Side-chain edits in a minibinder against a tail fiber assembly protein

This site on the tail fiber assembly protein of Enterobacteriaceae poses a mixed chemical problem. An exposed strand offers backbone hydrogen bonds, but the surface around it interleaves nonpolar, amide and charged side chains, so a binder has to cover the nonpolar groups without leaving their polar neighbors unpaired. All structures and binding effects described here are computed estimates that have not been tested by experiment.

Target sequence: MKCALIKNNQVMNIIEIDEGGINEFTGGQLILIPEDEVVDIGFSVDGDAFIPPPIPELTDDEIKQLNESKRKEKVAIAANYISKNSLDSKLMLGMLSDEDKRKHAQIITYIDDLNSMNWVPFQM

Starting minibinder, 67 residues: EPTILERLGDNPNRPFTDAEYREFRSGPEIQVYESKGIRFSFDRAKIKSREQLKAFVENMREAIAAQ

Co-folded model of the target and the binder:
Amino acid sequence: MKCALIKNNQVMNIIEIDEGGINEFTGGQLILIPEDEVVDIGFSVDGDAFIPPPIPELTDDEIKQLNESKRKEKVAIAANYISKNSLDSKLMLGMLSDEDKRKHAQIITYIDDLNSMNWVPFQM
Amino acid sequence: EPTILERLGDNPNRPFTDAEYREFRSGPEIQVYESKGIRFSFDRAKIKSREQLKAFVENMREAIAAQ
Repeated sequence: MKCALIKNNQVMNIIEIDEGGINEFTGGQLILIPEDEVVDIGFSVDGDAFIPPPIPELTDDEIKQLNESKRKEKVAIAANYISKNSLDSKLMLGMLSDEDKRKHAQIITYIDDLNSMNWVPFQM
Repeated sequence: EPTILERLGDNPNRPFTDAEYREFRSGPEIQVYESKGIRFSFDRAKIKSREQLKAFVENMREAIAAQ
């Protein structure tokens, strides 16, 4: 028989135990999981109903990969701006104003900063 | 050989550190431990955080100790 072990109205473990074992169980609150119902760790309990969490949390590795992906995207957008506006060529040919030279340098610094950072969780 | 879940179950005084968490994340996707007629199971892909895994292990140990 498949049961959810409940603590603080949350599913903490999924266990299999005999019907006799259910009656003798003293390790916490058990709720029988119907065969047609999907219940996982992190679900909440409201009366007899199992409620899935609103959004699955990411693993530590998934957070790291997401942050790395966002870093690469920002670098690509900035690099594409330089390429699309021919900023490197215009700088070499003396075609940029002093303000545009400063903007170009700011974009390069931004890219360098992104590429040298140890990332923390990304904030939008 | 035994999974990190089995080792943590068989050795209830073993501390849960970052090394155990990393070994857990690199281990089998489905892990099972059975003791005293109770079979504990989970899907590694669905354990969201170190805190959730720590709570799972603590509750498993408490349940086994109560039996």

The binder's second strand pairs with target I14 and E16, and its third helix runs past target K7, M12, N13 and F25. Each variant is compared with the parent, the best design up to that point. Residues belong to the binder unless marked as the target's.

(1) R25K changes an arginine in the second helix that only grazes target T59. Predicted affinity is about the same, and the starting design remains the parent. The lysine makes no lasting target contact, which suggests that the original one contributes little.

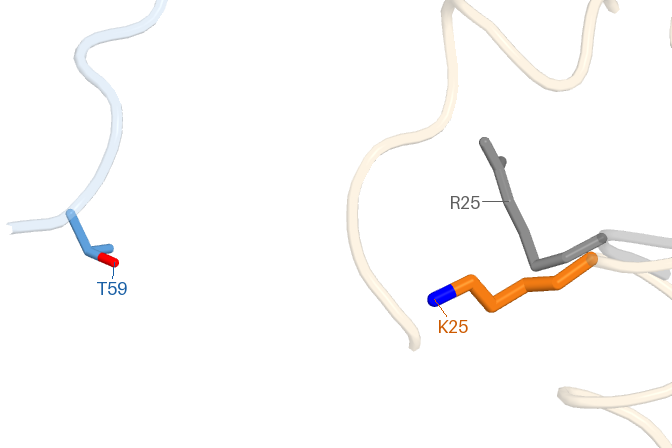
R25K near target T59, with the old side chain in gray, the new one in orange and the target in blue. These views use one predicted model apiece and draw its polar contacts as dashes; only those that persist from model to model count as bonds in the text.

(2) F56Y, M60H, A63Y and A66L all fall in the third helix. F56 rests against target N13 and I41, with a backbone hydrogen bond to the former. M60 brushes target N13, A63 meets target F25, and the A66 backbone bonds to target T26. The variant ranks far worse and is dropped. It cannot be placed reliably on the target; crowding by larger side chains is plausible, but no single edit can be blamed.

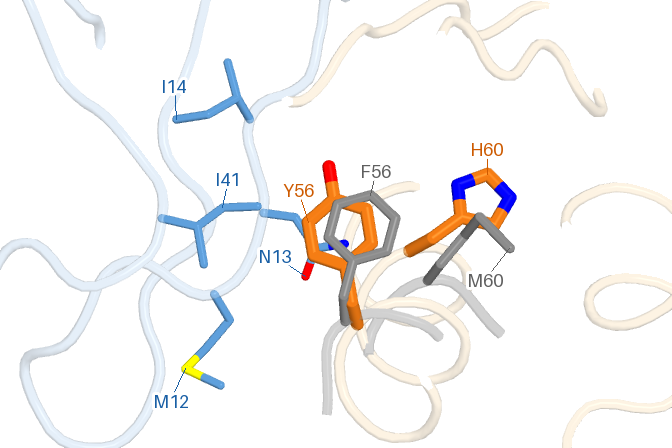
F56Y and M60H overlaid on the parent's pose, with target M12, N13, I14 and I41.

(3) I38Y, I47F, Q52S and N59Y introduce three aromatic rings and a serine. In the parent, I38 nestles among target I15, I17 and F25, I47 contacts target I41, Q52 skims target G42, and N59 lies against target K7 and M12, hydrogen-bonding to the lysine. Predicted affinity is far lower, so the parent stays. The binding geometry is uncertain, although the rings may be too bulky for these positions.

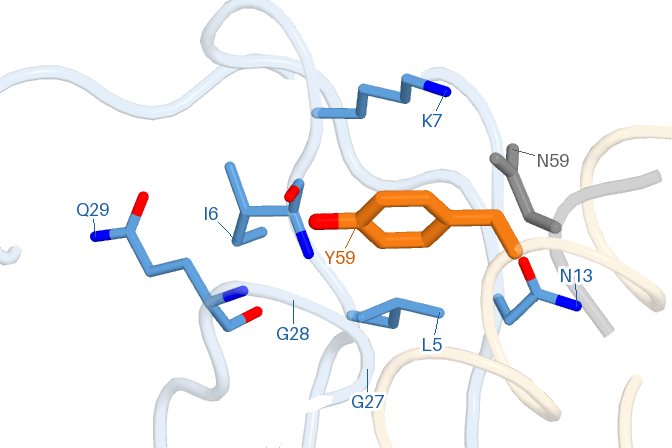
N59Y overlaid on the parent's pose, with target residues including L5, K7, N13 and G27.

(4) F40V, I47M, K48E and F56L alter three nonpolar residues and reverse a charge. F40 covers target N13 and I15, I47 and F56 share target I41, and K48 lies along target P56 and E57. This variant is a far poorer predicted binder and is set aside. With no dependable model of the complex, lost packing cannot be separated from the charge reversal.

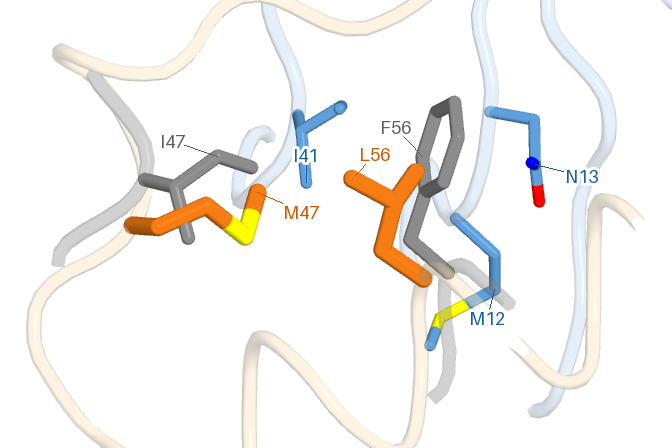
F56L and I47M overlaid on the parent's pose, with target M12, N13 and I41.

(5) I38N, F40Q and F42K make the second strand more polar, and F56L accompanies them. I38 and F40 both contact target I15, while F56 and, marginally, F42 reach target I41. The variant comes out far behind in the prediction and is not kept. No clear pose emerges, possibly because the strand loses the nonpolar face that covers the target's isoleucines.

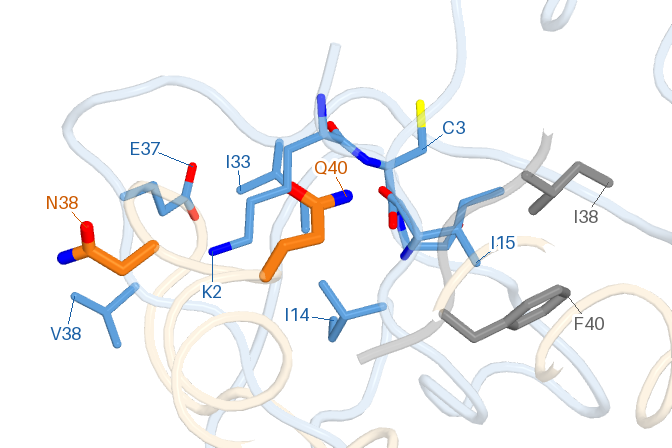
I38N and F40Q overlaid on the parent's pose, with target residues including I14 and I15.

(6) F40T, I47H, K48R and F56N replace side chains that together touch target N13, I15, I41, P56 and E57. The combination is computed to be strongly unfavorable, leaving the parent in place. Its contacts cannot be assigned with confidence, but replacing three nonpolar residues with polar ones may remove too much packing.

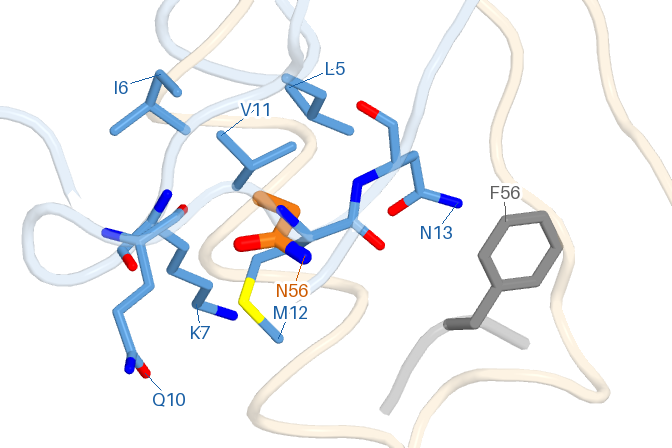
F56N overlaid on the parent's pose, with target residues including K7, M12 and N13.

(7) F56S, alone, removes the ring that lies against target N13 and I41. Predicted affinity is far higher, and this variant becomes the parent. S56 keeps the backbone hydrogen bond to target N13 and adds side-chain bonds to that residue and to the backbone of target M12. Elsewhere, Q52 settles against target I41, R25 forms a salt bridge with target D61, and D43 approaches the like-charged target D40. K46 loses its salt bridge to target D40, and A63 leaves target F25. A small hydroxyl probably suits this polar spot better than a ring does. Tyrosine, leucine and asparagine are all larger than serine, but they appear here only alongside other edits, so their own effects are unknown.

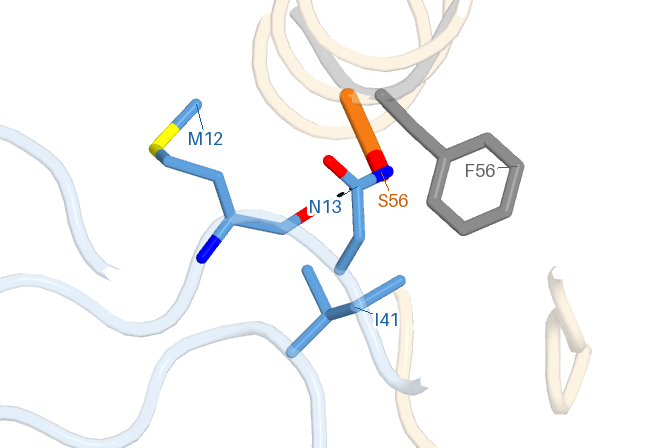
F56S with target M12, N13 and I41.

(8) R22E, S41L, K48P and N59T are made together. R22 has no persistent target contact, S41 pairs with the backbone of target I14, and K48 skirts target P56 through D60. N59 now rests on target M12 and hydrogen-bonds to target N13. The variant ranks far worse and is discarded. Its placement is unresolved; proline may distort the loop, or threonine may fail to replace the asparagine's contacts.

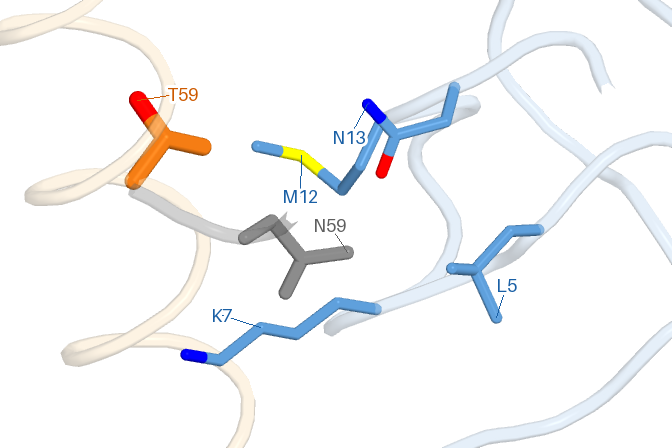
N59T overlaid on the parent's pose, with target L5, K7, M12 and N13.

(9) S49A removes the hydroxyl from a loop residue in glancing contact with target D60. Predicted affinity is far lower, and serine is retained. The variant has no reliable pose, and so faint a contact does not explain the loss. The serine might support the shape of the binder's own loop.

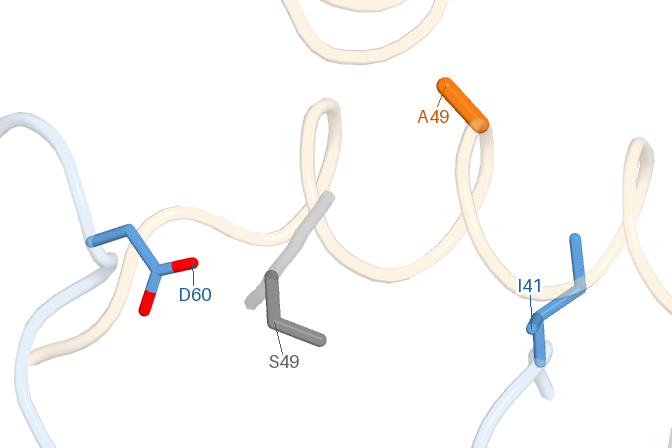
S49A overlaid on the parent's pose, with target I41 and D60.

(10) D43S removes a negative charge from the second strand, close to target D40. The variant ranks about level with the parent and is not adopted. S43 only brushes target D40, K48 gains contact with target E57, and S56 loses its side-chain bond to target N13. Any relief of repulsion appears small or offset.

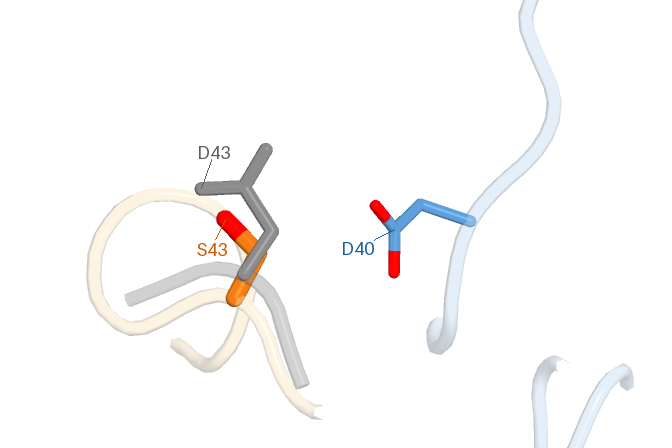
D43S with target D40.

(11) S41L enlarges the strand residue whose backbone pairs with target I14. Predicted affinity is essentially unchanged, so the parent stands. Leucine preserves the pairing and reaches target E16, while F42 loses its packing against target I41, which may cancel the gain.

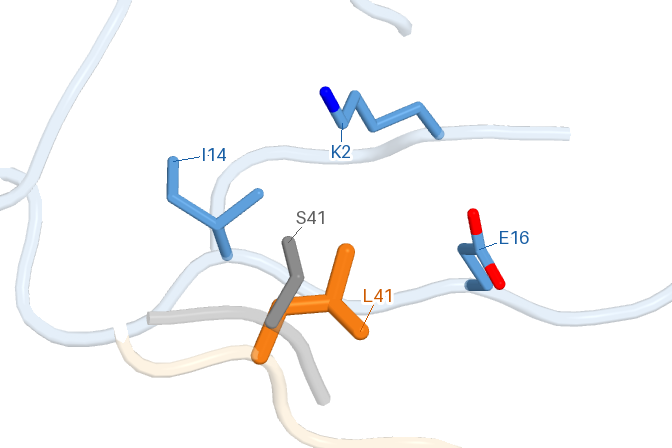
S41L with target K2, I14 and E16.

(12) R39K, Q52A, N59L and M60T span the second strand and third helix. R39 holds target E16 through backbone pairing and a salt bridge, Q52 contacts target I41, N59 engages target M12 and N13, and M60 grazes target N13. The result is a far poorer predicted binder, and it is dropped. No trustworthy pose is available, though lost polar contacts and reduced packing could both contribute.

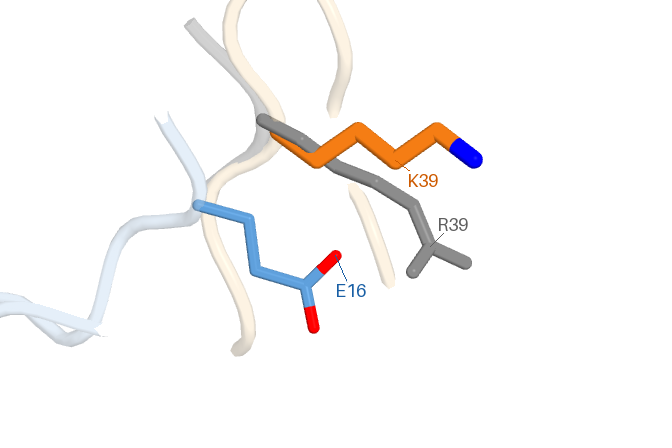
R39K overlaid on the parent's pose, with target E16.

(13) E20D, S41L, D43S and K46A are combined. E20, in the second helix, makes no stable target contact, S41 pairs with target I14, and both D43 and the loop residue K46 lie beside target D40. The variant comes out ahead in the prediction and becomes the parent, carrying all four edits forward. L41 keeps the backbone pairing and lies against target I14 and E16. S43 hydrogen-bonds to target D40, which A46 still touches. F42 packing on target I41 and the S56 side-chain bond to target N13 are lost. Since S41L and D43S are each neutral alone, the gain may arise from their combination, from the other two edits, or from both.

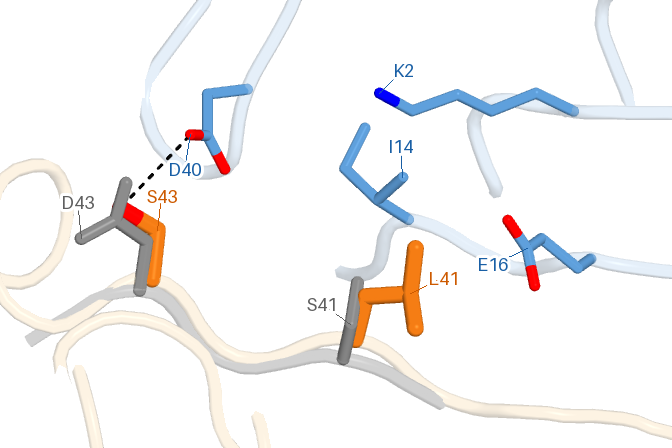
S41L and D43S with target K2, I14, E16 and D40.

(14) F42Y adds a hydroxyl to a strand residue in light contact with target N13 and I41. The edit is computed to be about neutral and is not retained. Tyrosine hydrogen-bonds to target N13 and rests on target I41, and S56 regains its side-chain bond to target N13. However, E51 comes near target D60, where repulsion may offset these additions.

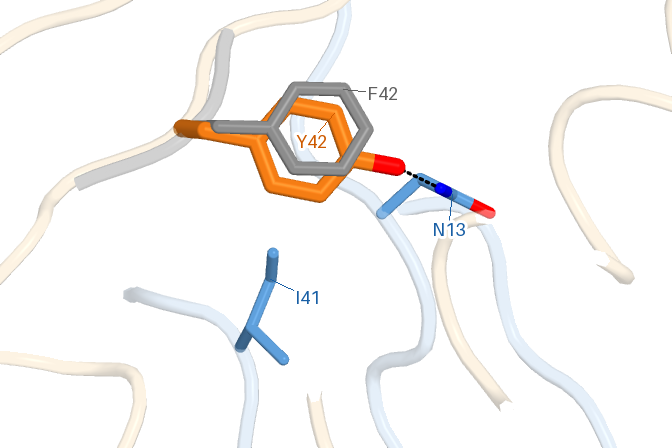
F42Y with target N13 and I41.

(15) P15D replaces a loop proline that has no sustained contact with the target. The variant ranks about the same, and the parent is kept. Aspartate also stays clear of the target, which probably accounts for the result.

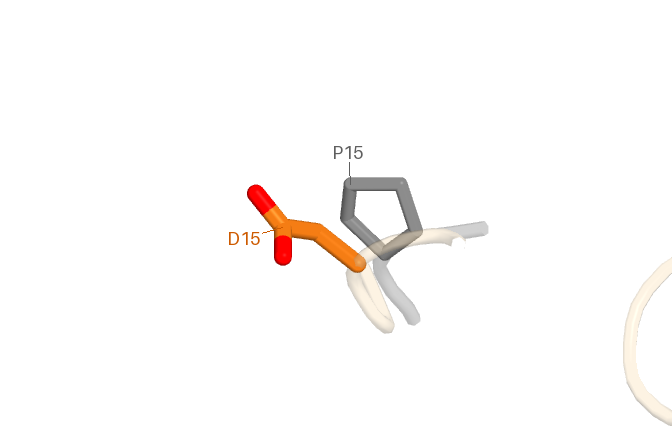
P15D, with no target residue near enough to draw.

(16) A66L enlarges a residue at the end of the third helix whose backbone bonds to target T26. Predicted affinity is little changed, and alanine stays. Leucine keeps that bond and touches target G27, apparently too peripheral a contact to matter much.

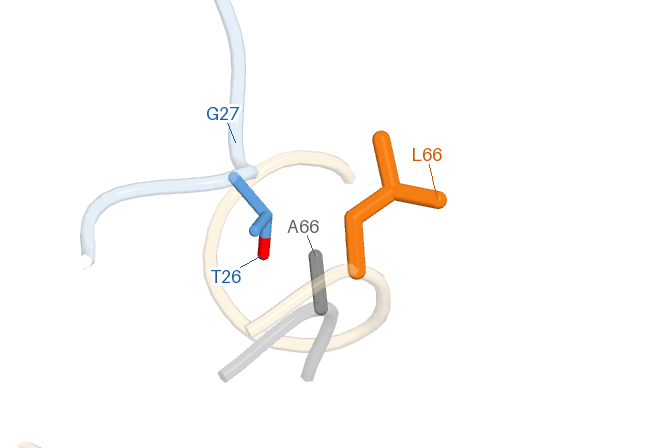
A66L with target T26 and G27.

The best design overall is variant 13, which differs from the start by E20D, S41L, D43S, K46A and F56S. It is a far better predicted binder than the starting design, and its interface is modeled with confidence.

Final sequence: EPTILERLGDNPNRPFTDADYREFRSGPEIQVYESKGIRFLFSRAAIKSREQLKASVENMREAIAAQ

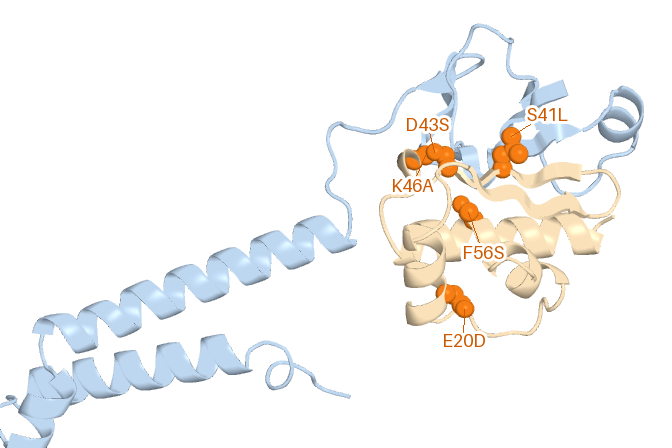
The final complex, with the target in pale blue, the binder in pale orange and side chains that differ from the start as orange spheres.

The predictions favor a binder strand that pairs with target E16 and I14 through positions 39 and 41, with R39 also forming a salt bridge to target E16. Nonpolar I38 and F40 cover the patch around target I15, while I47 and Q52 cover target I41. The clearest preference is for serine over phenylalanine at position 56, facing target M12 and N13. Along the same helix, N59 bonds to target N13 and acidic E62 pairs with target K7, and the binder's C-terminus holds target F25 through G27. Leucine at 41, serine at 43 and alanine at 46 are favored as a set, together with D20.

The predictions argue against removing the S49 hydroxyl and, less specifically, against grouped edits that make positions 38, 40 and 47 polar, introduce several bulky side chains or replace N59. Extra contact at position 42 or 66 brings no predicted gain by itself.